Biochemist: The target is a DUF448 domain-containing protein from a Chloroflexota bacterium, and the binder is a nanobody.

The target sequence is: MRSRRIPIRTCIGCRQERPKREMTRVVRSADGSVAVDPTGKRSGRGTYICPNATCWRNALRRGSLGRALKAEISEADRAALEQAATEFDVRETPASANS

The starting nanobody is: QVQLVESGGGSVQAGGSLRLSCAASGNTDILWGFGWFRQGPGKEREGVASILAFSGSTYYTDSVKGRFTISQDNAKNTIYLQMNSLKPEDTAMYFCAGSLGLRARELRTSYFDYWGRGTQVTVSS

Predicted structure:
């Protein structure tokens, strides 16, 4: 059985290193738009967020996403990212219980 | 951790206007949204309006649509409720509330985690 290299990235919500396949990629495209990249293959500057409510709240509310992408996120893109975050609103993780 | 303080309540005749303010302090970046609730004598506390802090999206209960406007000033950590065309049935104690979740848009008390003490609004006919 050949082992495979697992790409590791840092979550901008919690600053922990994790396999990138376990996280959601958000990308700034050449036109300046910012959106979730479901396949992980879109061109542009990307960053990663763990799939939980706390990490998404930190990334969006604390401004970490805009800083990581070096982008001012438009009103329309903010609404779309907020909509994407709703998937995790009902799946609160144990990390909030440890704080 | 988070404190919410309402101001701007008072008495006004029907048809008048009031602007409520909610000063938020402390660790406010943990909040996804803010809301205004109200409670009349002998009634359950009901949602009036909410705003999501990241997008600025707003939500209103039907009885206030077109008359009330919720807004935020991010620089001052302050949330406002502009109330126009006031009616006697708007008489209530008004509460500012903060939510840790995005379900703040649904205007239910159970989705809000932090509460102010309230400010009285009285509308005379």

What is the site like?

Structural biologist: It is mostly helical, with target Arg57, Arg61, Arg62, Arg78 and Glu82 among nonpolar residues such as Leu60 and Ala85, followed by a loop. Numbering runs sequentially along each chain, without an antibody scheme. Every structure and outcome here is computed, with nothing measured in a lab.

Biochemist: Does Asp29Val + Leu31Glu + Leu102Arg hurt binding?

Structural biologist: Yes, predicted binding falls sharply. Binder Asp29, in CDR1, starts with a salt bridge to target Arg62, and Leu31 with a backbone hydrogen bond to target Arg61. Leu102, in CDR3, rests against target Glu82, Ala85 and Thr86. Valine cannot form the bridge, and arginine may fit poorly, but the candidate has no reliable pose to show new contacts.

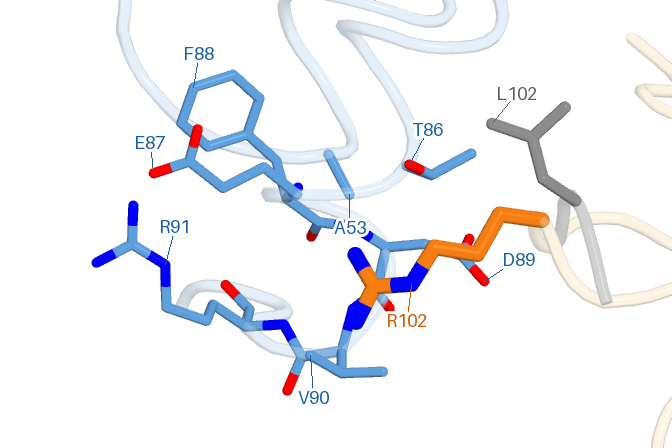
Leu102Arg is overlaid on the earlier pose near target Thr86 and Asp89, with the old side chain gray, the new orange and target residues blue. These views use one predicted model apiece and draw its polar contacts as dashes; a bond that most other predictions lack is treated as absent in the text.

Biochemist: What's the verdict on Thr28Asp + Ser55Met?

Structural biologist: Unfavorable, with much weaker predicted binding. Binder Thr28 has a backbone hydrogen bond to target Arg61, while Ser55, in CDR2, hydrogen-bonds to target Glu82. The new placement is uncertain, but methionine is bulkier and lacks a hydroxyl to offer that carboxylate.

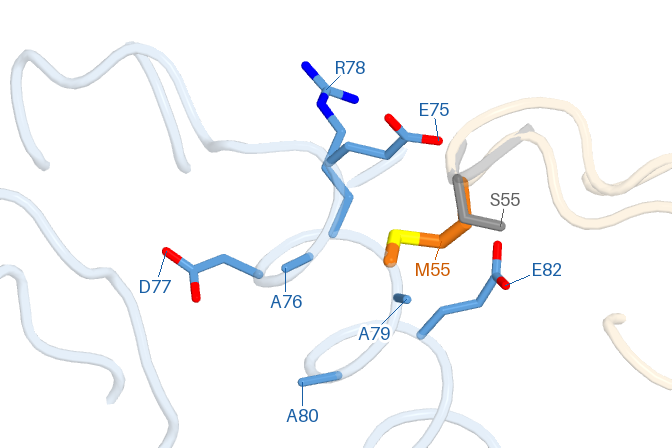
Ser55Met is overlaid on the earlier pose beside target Arg78 and Glu82.

Biochemist: I wonder whether Ile30Ser + Phe54Leu + Arg105Ser makes a weaker binder.

Structural biologist: Yes, far weaker in the prediction, with no dependable pose. In the working design, Phe54 lies against target Leu60 and Arg78, Ile30 has a backbone hydrogen bond to target Arg57, and Arg105 grazes target Thr86. Reduced nonpolar surface is one possible cause.

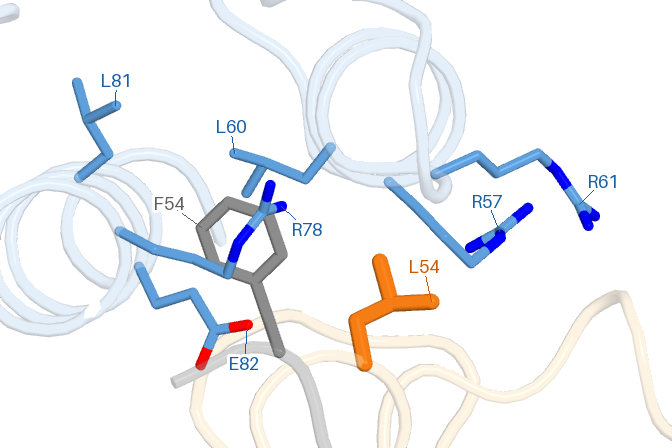
Phe54Leu is shown among target Leu60, Arg78 and Leu81.

Biochemist: Does Asp29Arg + Leu100Ile hurt?

Structural biologist: Yes, modelled binding drops steeply, and the new contacts are unclear. Binder Leu100 only brushes target Arg57 beforehand. The likelier problem is the charge reversal, which would set a binder arginine against target Arg62.

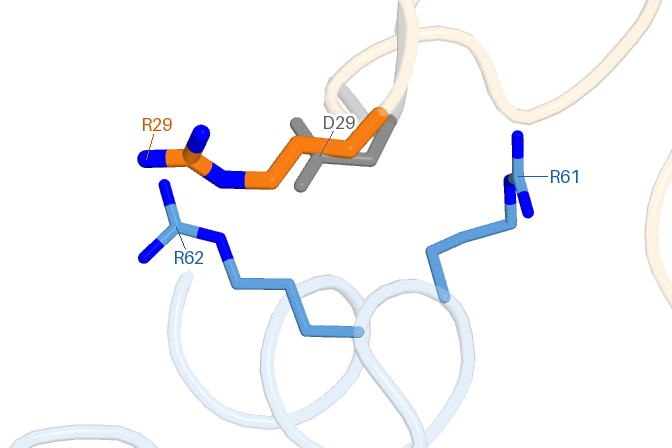
Asp29Arg is overlaid on the earlier pose with target Arg61 and Arg62.

Biochemist: What's the verdict on Leu52Phe + Phe54Met + Leu102Gly?

Structural biologist: Strongly unfavorable for predicted binding. Binder Leu52 sits against target Glu82, where a ring may crowd it. The other changes remove the binder's Phe54 ring and Leu102 side chain, both used in packing. No trustworthy pose emerges to distinguish these explanations.

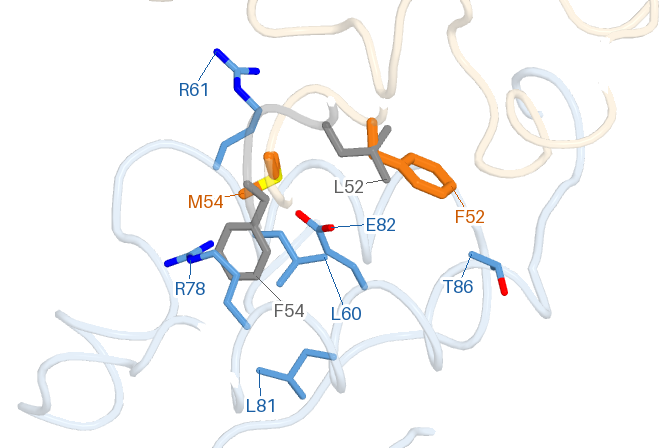
Phe54Met and Leu52Phe appear with target Leu60, Arg78 and Glu82.

Biochemist: Might Leu52Lys + Phe54Trp + Arg103Gln make it weaker?

Structural biologist: Yes, it is predicted to be much weaker. Lysine could in principle pair with target Glu82, but the candidate finds no convincing position. Tryptophan may be too large beside target Leu60 and Arg78, while binder Arg103 has only a glancing contact with target Asp89 to lose.

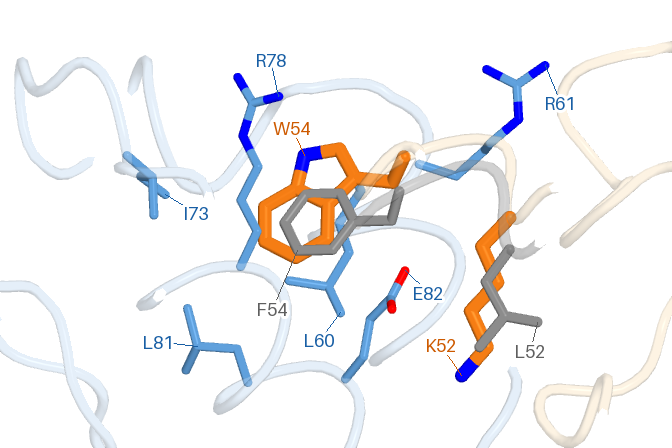
Phe54Trp and Leu52Lys appear with target Leu60, Arg78 and Glu82.

Biochemist: Does Asp29Glu + Ser55Asp hurt binding?

Structural biologist: Yes, the predicted loss is large, and the pose is unresolved. Glutamate keeps the charge that pairs with target Arg62, though with longer reach. Aspartate replaces a hydrogen-bond donor beside target Glu82 with a like charge, so repulsion is plausible.

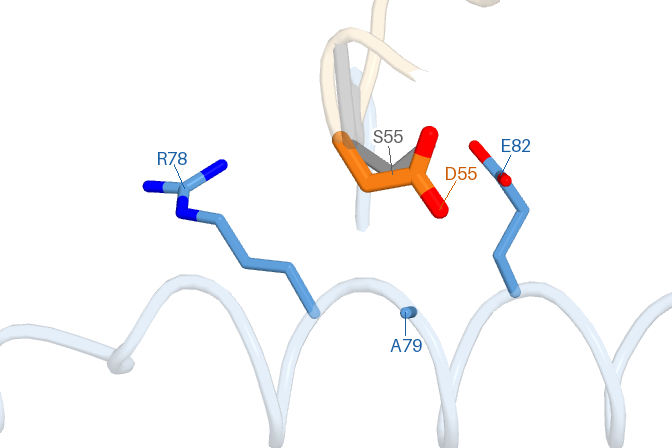
Ser55Asp is overlaid on the earlier pose near target Arg78, Ala79 and Glu82.

Biochemist: How does Asp29Ile + Leu31Phe + Leu52Arg fare?

Structural biologist: Unfavorably, with far weaker computed binding. Isoleucine cannot keep the salt bridge to target Arg62, and the other changes enlarge residues that meet target Arg61 and Glu82. Any could contribute, since the resulting arrangement is uncertain.

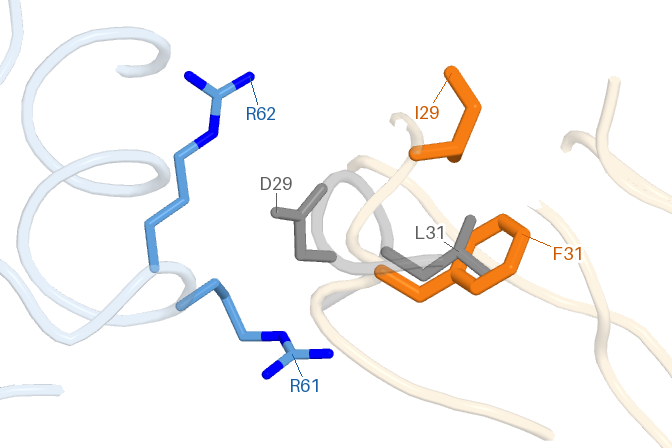
Asp29Ile and Leu31Phe are overlaid on the earlier pose near target Arg61 and Arg62.

Biochemist: Can you tell me whether Leu52Pro + Phe54Ile weakens it?

Structural biologist: Yes, predicted binding weakens greatly, without a credible pose. Proline may distort CDR2 beside target Glu82, and branched isoleucine may cover target Leu60 less well than a flat ring. The starting nanobody remains the working design.

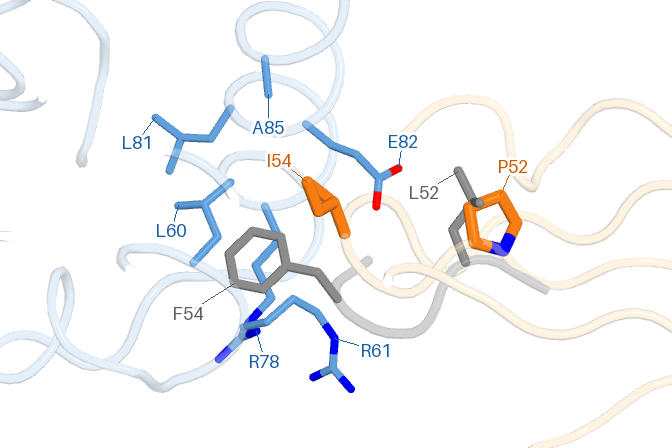
Phe54Ile and Leu52Pro are overlaid on the earlier pose near target Leu60, Arg78 and Glu82.

Biochemist: Does Phe34Tyr + Phe112Tyr hurt binding?

Structural biologist: No, it is predicted to help. Each change adds a hydroxyl to a ring, in CDR1 and CDR3 respectively. Neither position touches the target consistently before or after, so contacts don't explain the gain. Both tyrosines enter the working design.

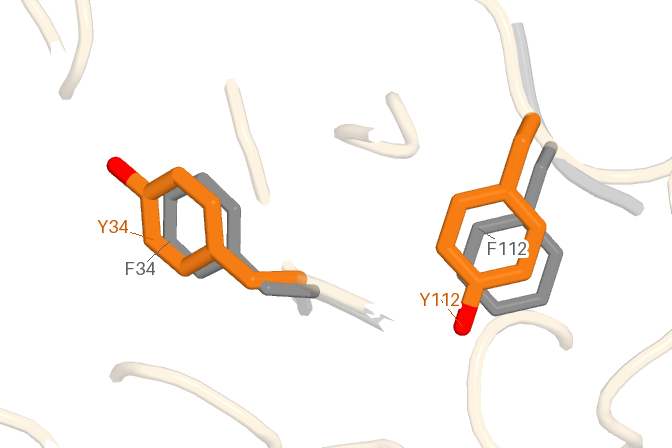
Phe112Tyr and Phe34Tyr are shown, with no target residue close enough to draw.

Biochemist: What's the verdict on Leu31Ile + Leu52Ser + Tyr111Arg?

Structural biologist: Favorable, with stronger predicted binding. Binder Ile31 retains the backbone hydrogen bond to target Arg61. Ser52 hydrogen-bonds to target Glu82, where leucine merely rests against it, and Arg111 lies against target Arg91, where tyrosine has no lasting contact.

Nearby, binder Trp32 trades contact with target Ala85 for packing and a hydrogen bond with Glu82, and binder Phe54 reaches target Leu81. Target Glu82 does lose its backbone hydrogen bond with binder Ser55 and its contact with binder Leu102. A small polar neighbor may suit that carboxylate better, but no change is isolated. All three carry forward.

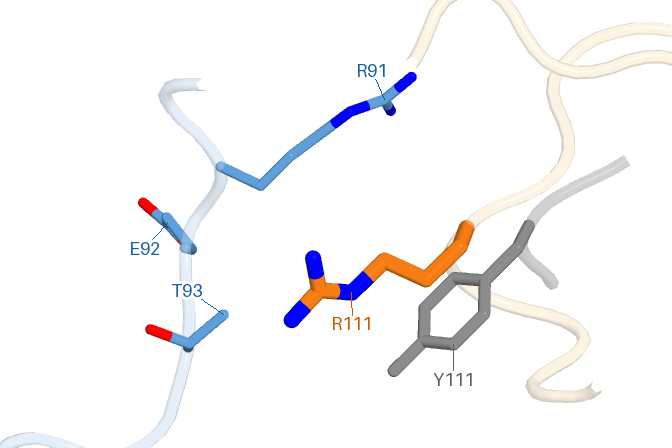
Tyr111Arg appears beside target Arg91, Glu92 and Thr93.

Biochemist: I wonder whether Thr28Pro + Ser99Val + Asp113Met weakens this working design.

Structural biologist: Yes, expected binding is far weaker, with no clear placement. Methionine removes binder Asp113's salt bridge to target Arg91, which binder Ser99 only skims. Proline may also disturb the backbone hydrogen bond to target Arg61.

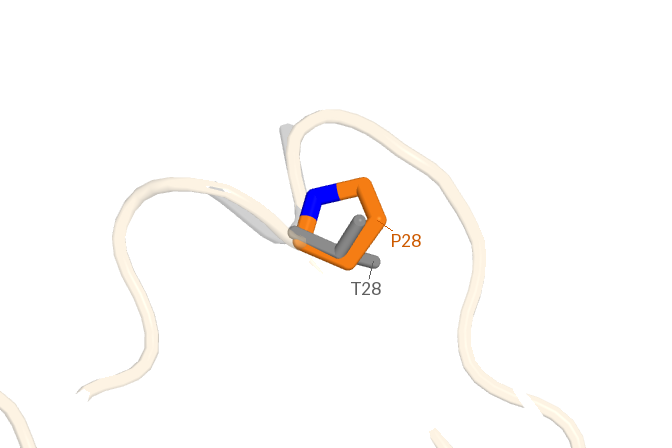
Thr28Pro is overlaid on the earlier pose, with no target residue close enough to draw.

Biochemist: Does Thr28Trp + Gly101Asn hurt?

Structural biologist: Yes, severely, according to the prediction. Binder Thr28 bonds to target Arg61 through backbone, and Gly101 lightly touches target Asp89 and Arg91. Added bulk or lost glycine flexibility could reshape these loops, though the new contacts can't be read reliably.

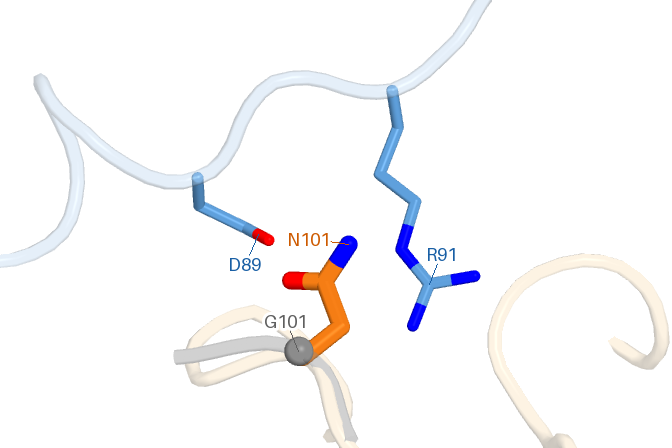
Gly101Asn is overlaid on the earlier pose beside target Asp89 and Arg91.

Biochemist: What's the verdict on Ile30Tyr + Trp32Lys?

Structural biologist: Unfavorable, with much weaker modelled binding and no settled pose. Binder Trp32 spans target Arg57, Leu60, Arg61 and Glu82. Lysine lacks that broad ring and would bring positive charge near the arginines. Tyrosine might also upset binder Ile30's backbone hydrogen bond to target Arg57.

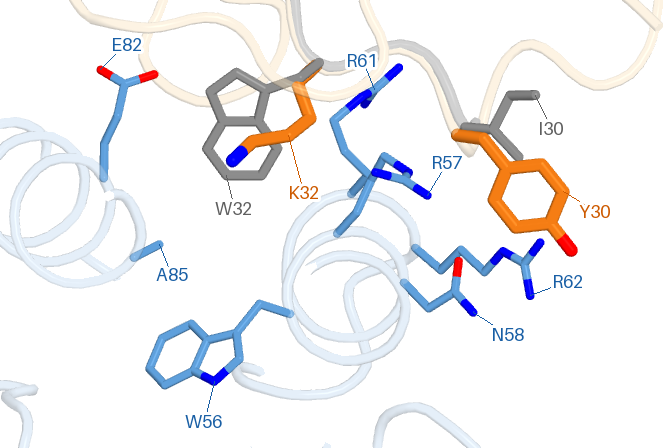
Trp32Lys and Ile30Tyr are overlaid on the earlier pose near target Arg57, Arg61 and Glu82.

Biochemist: Would Ile30Met + Trp32Tyr + Ala53Leu make a weaker binder?

Structural biologist: Yes, a far weaker one by prediction, and the pose shifts. Binder Tyr32 still meets target Leu60 and hydrogen-bonds to Glu82, but no longer covers Arg57 or Arg61. Binder Met30 loses the backbone bond to target Arg57, and Leu53 loses alanine's contact with target Arg61. The backbone bonds of binder Thr28 and Ile31 go too, suggesting that holding target Glu82 is not enough.

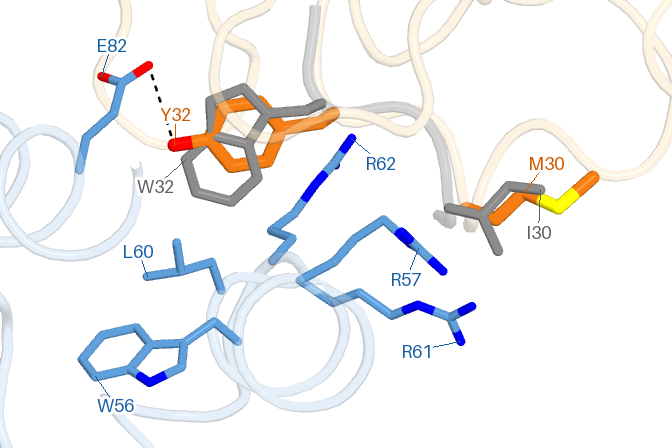
Trp32Tyr and Ile30Met appear with target Arg57, Leu60, Arg61 and Glu82.

Biochemist: Does Leu100Trp + Arg103Asp + Ala104Tyr hurt binding?

Structural biologist: Yes, computed binding falls a long way. Binder residue 100 leaves target Arg57 for Thr93, Pro94 and Ala97. Binder residue 103 switches its salt bridge from target Asp89 to Arg91, and binder Tyr104 hydrogen-bonds to target Glu82 in place of alanine's packing. The pose moves, and CDR1 loses Thr28's bond to target Arg61 and Asp29's bridge to target Arg62, which may outweigh the gains.

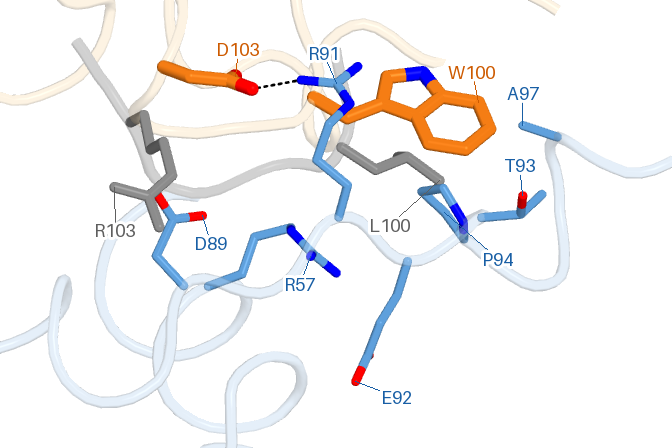
Leu100Trp and Arg103Asp appear with target Arg57, Asp89, Arg91 and Pro94.

Biochemist: How does Leu100Gln + Arg111Leu fare?

Structural biologist: Unfavorably, with a large predicted loss. Binder Gln100 only grazes target Arg57, giving up leucine's packing and backbone bond. Leu111 stays against target Arg91 and adds a backbone hydrogen bond. CDR3 gains other contacts, yet binder Thr28 and Asp29 again lose their bonds to target Arg61 and Arg62, which may matter more.

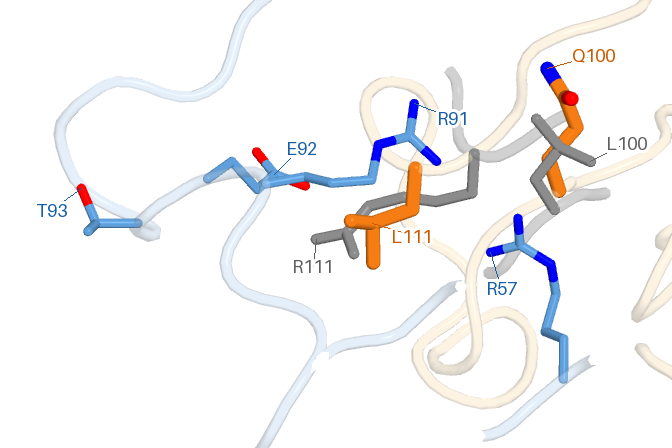
Arg111Leu and Leu100Gln appear with target Arg57 and Arg91.

Biochemist: I wonder whether Asp29Tyr + Ser99Glu weakens binding.

Structural biologist: Yes, it is predicted to be much weaker. Glutamate might pair with target Arg91, which serine only brushes, but no reliable pose supports that. Tyrosine, meanwhile, gives up the charge that pairs with target Arg62.

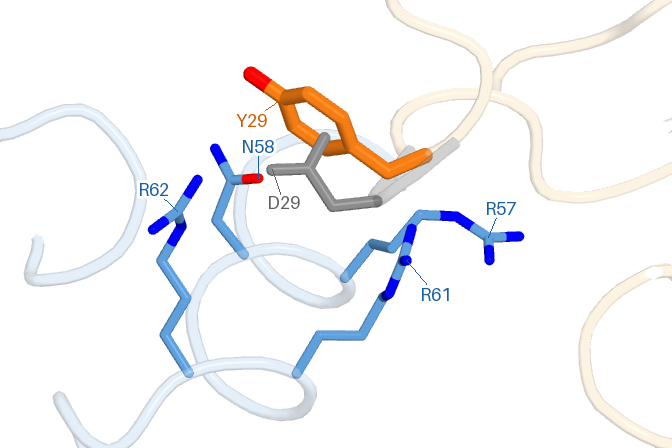
Asp29Tyr appears near target Arg57, Arg61 and Arg62.

Biochemist: Does Leu100Phe + Gly101Ser hurt?

Structural biologist: Yes, modelled binding drops sharply. Binder Phe100 keeps the backbone bond to target Arg57 but leans on Arg91 instead, and binder Ser101 turns a faint contact with target Asp89 into a hydrogen bond. Binder Asp29 gains a backbone bond to target Arg61 but loses its bridge to Arg62, while binder Ile30 loses its bond to target Arg57. Again, CDR3 seems to gain at CDR1's expense.

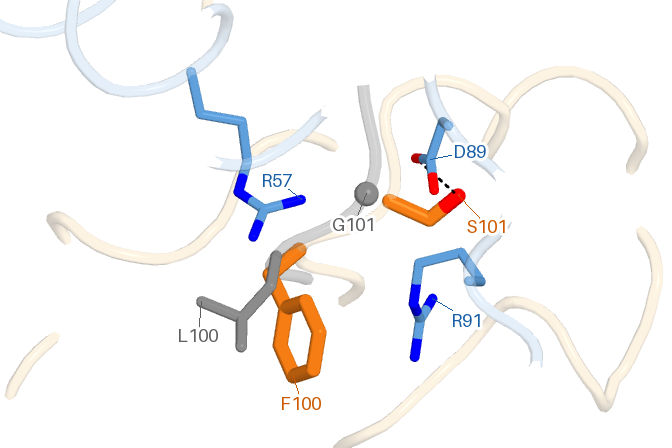
Leu100Phe and Gly101Ser appear with target Arg57, Asp89 and Arg91.

Biochemist: Which design comes out best overall?

Structural biologist: The one carrying Leu31Ile + Phe34Tyr + Leu52Ser + Tyr111Arg + Phe112Tyr. Its predicted binding is far better than the start's, and its interface is confidently modelled.

Its sequence is: QVQLVESGGGSVQAGGSLRLSCAASGNTDIIWGYGWFRQGPGKEREGVASISAFSGSTYYTDSVKGRFTISQDNAKNTIYLQMNSLKPEDTAMYFCAGSLGLRARELRTSRYDYWGRGTQVTVSS

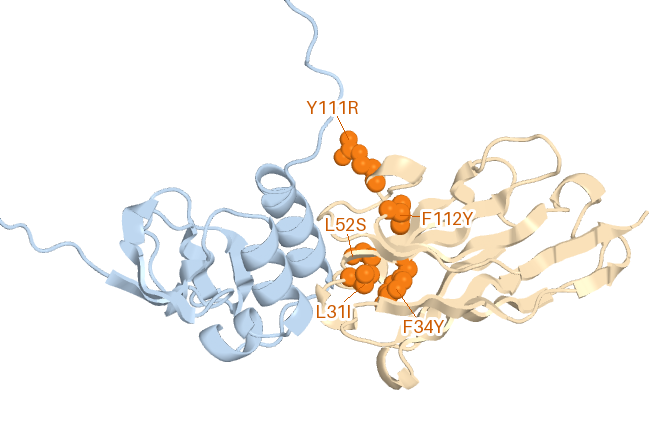
The whole final complex shows the target pale blue and the binder pale orange, with side chains that differ from the start as orange spheres.

Biochemist: So what does this target want from a binder?

Structural biologist: The predictions favor aspartate at binder position 29 facing target Arg62, within a CDR1 that keeps its backbone hydrogen bonds to target Arg57 and Arg61. They favor the binder's aromatic Trp32 and Phe54 over target Leu60 and the neighboring arginines, and small hydroxyl side chains at binder positions 52 and 55 around target Glu82.

In CDR3, they favor leucines at 100 and 102 against target Arg57, the latter also reaching target Ala53, Ala85 and Phe88. Binder Arg103 pairs with target Asp89, binder Arg111 and Asp113 meet target Arg91, and the tyrosines at binder positions 34 and 112 are favored as a pair without steady contact.

Because the changes come in groups, individual preferences remain inferences. Still, the predictions argue against placing like charges together, replacing the central aromatic rings, or adding CDR3 contacts at the cost of CDR1's hold on the target's arginines.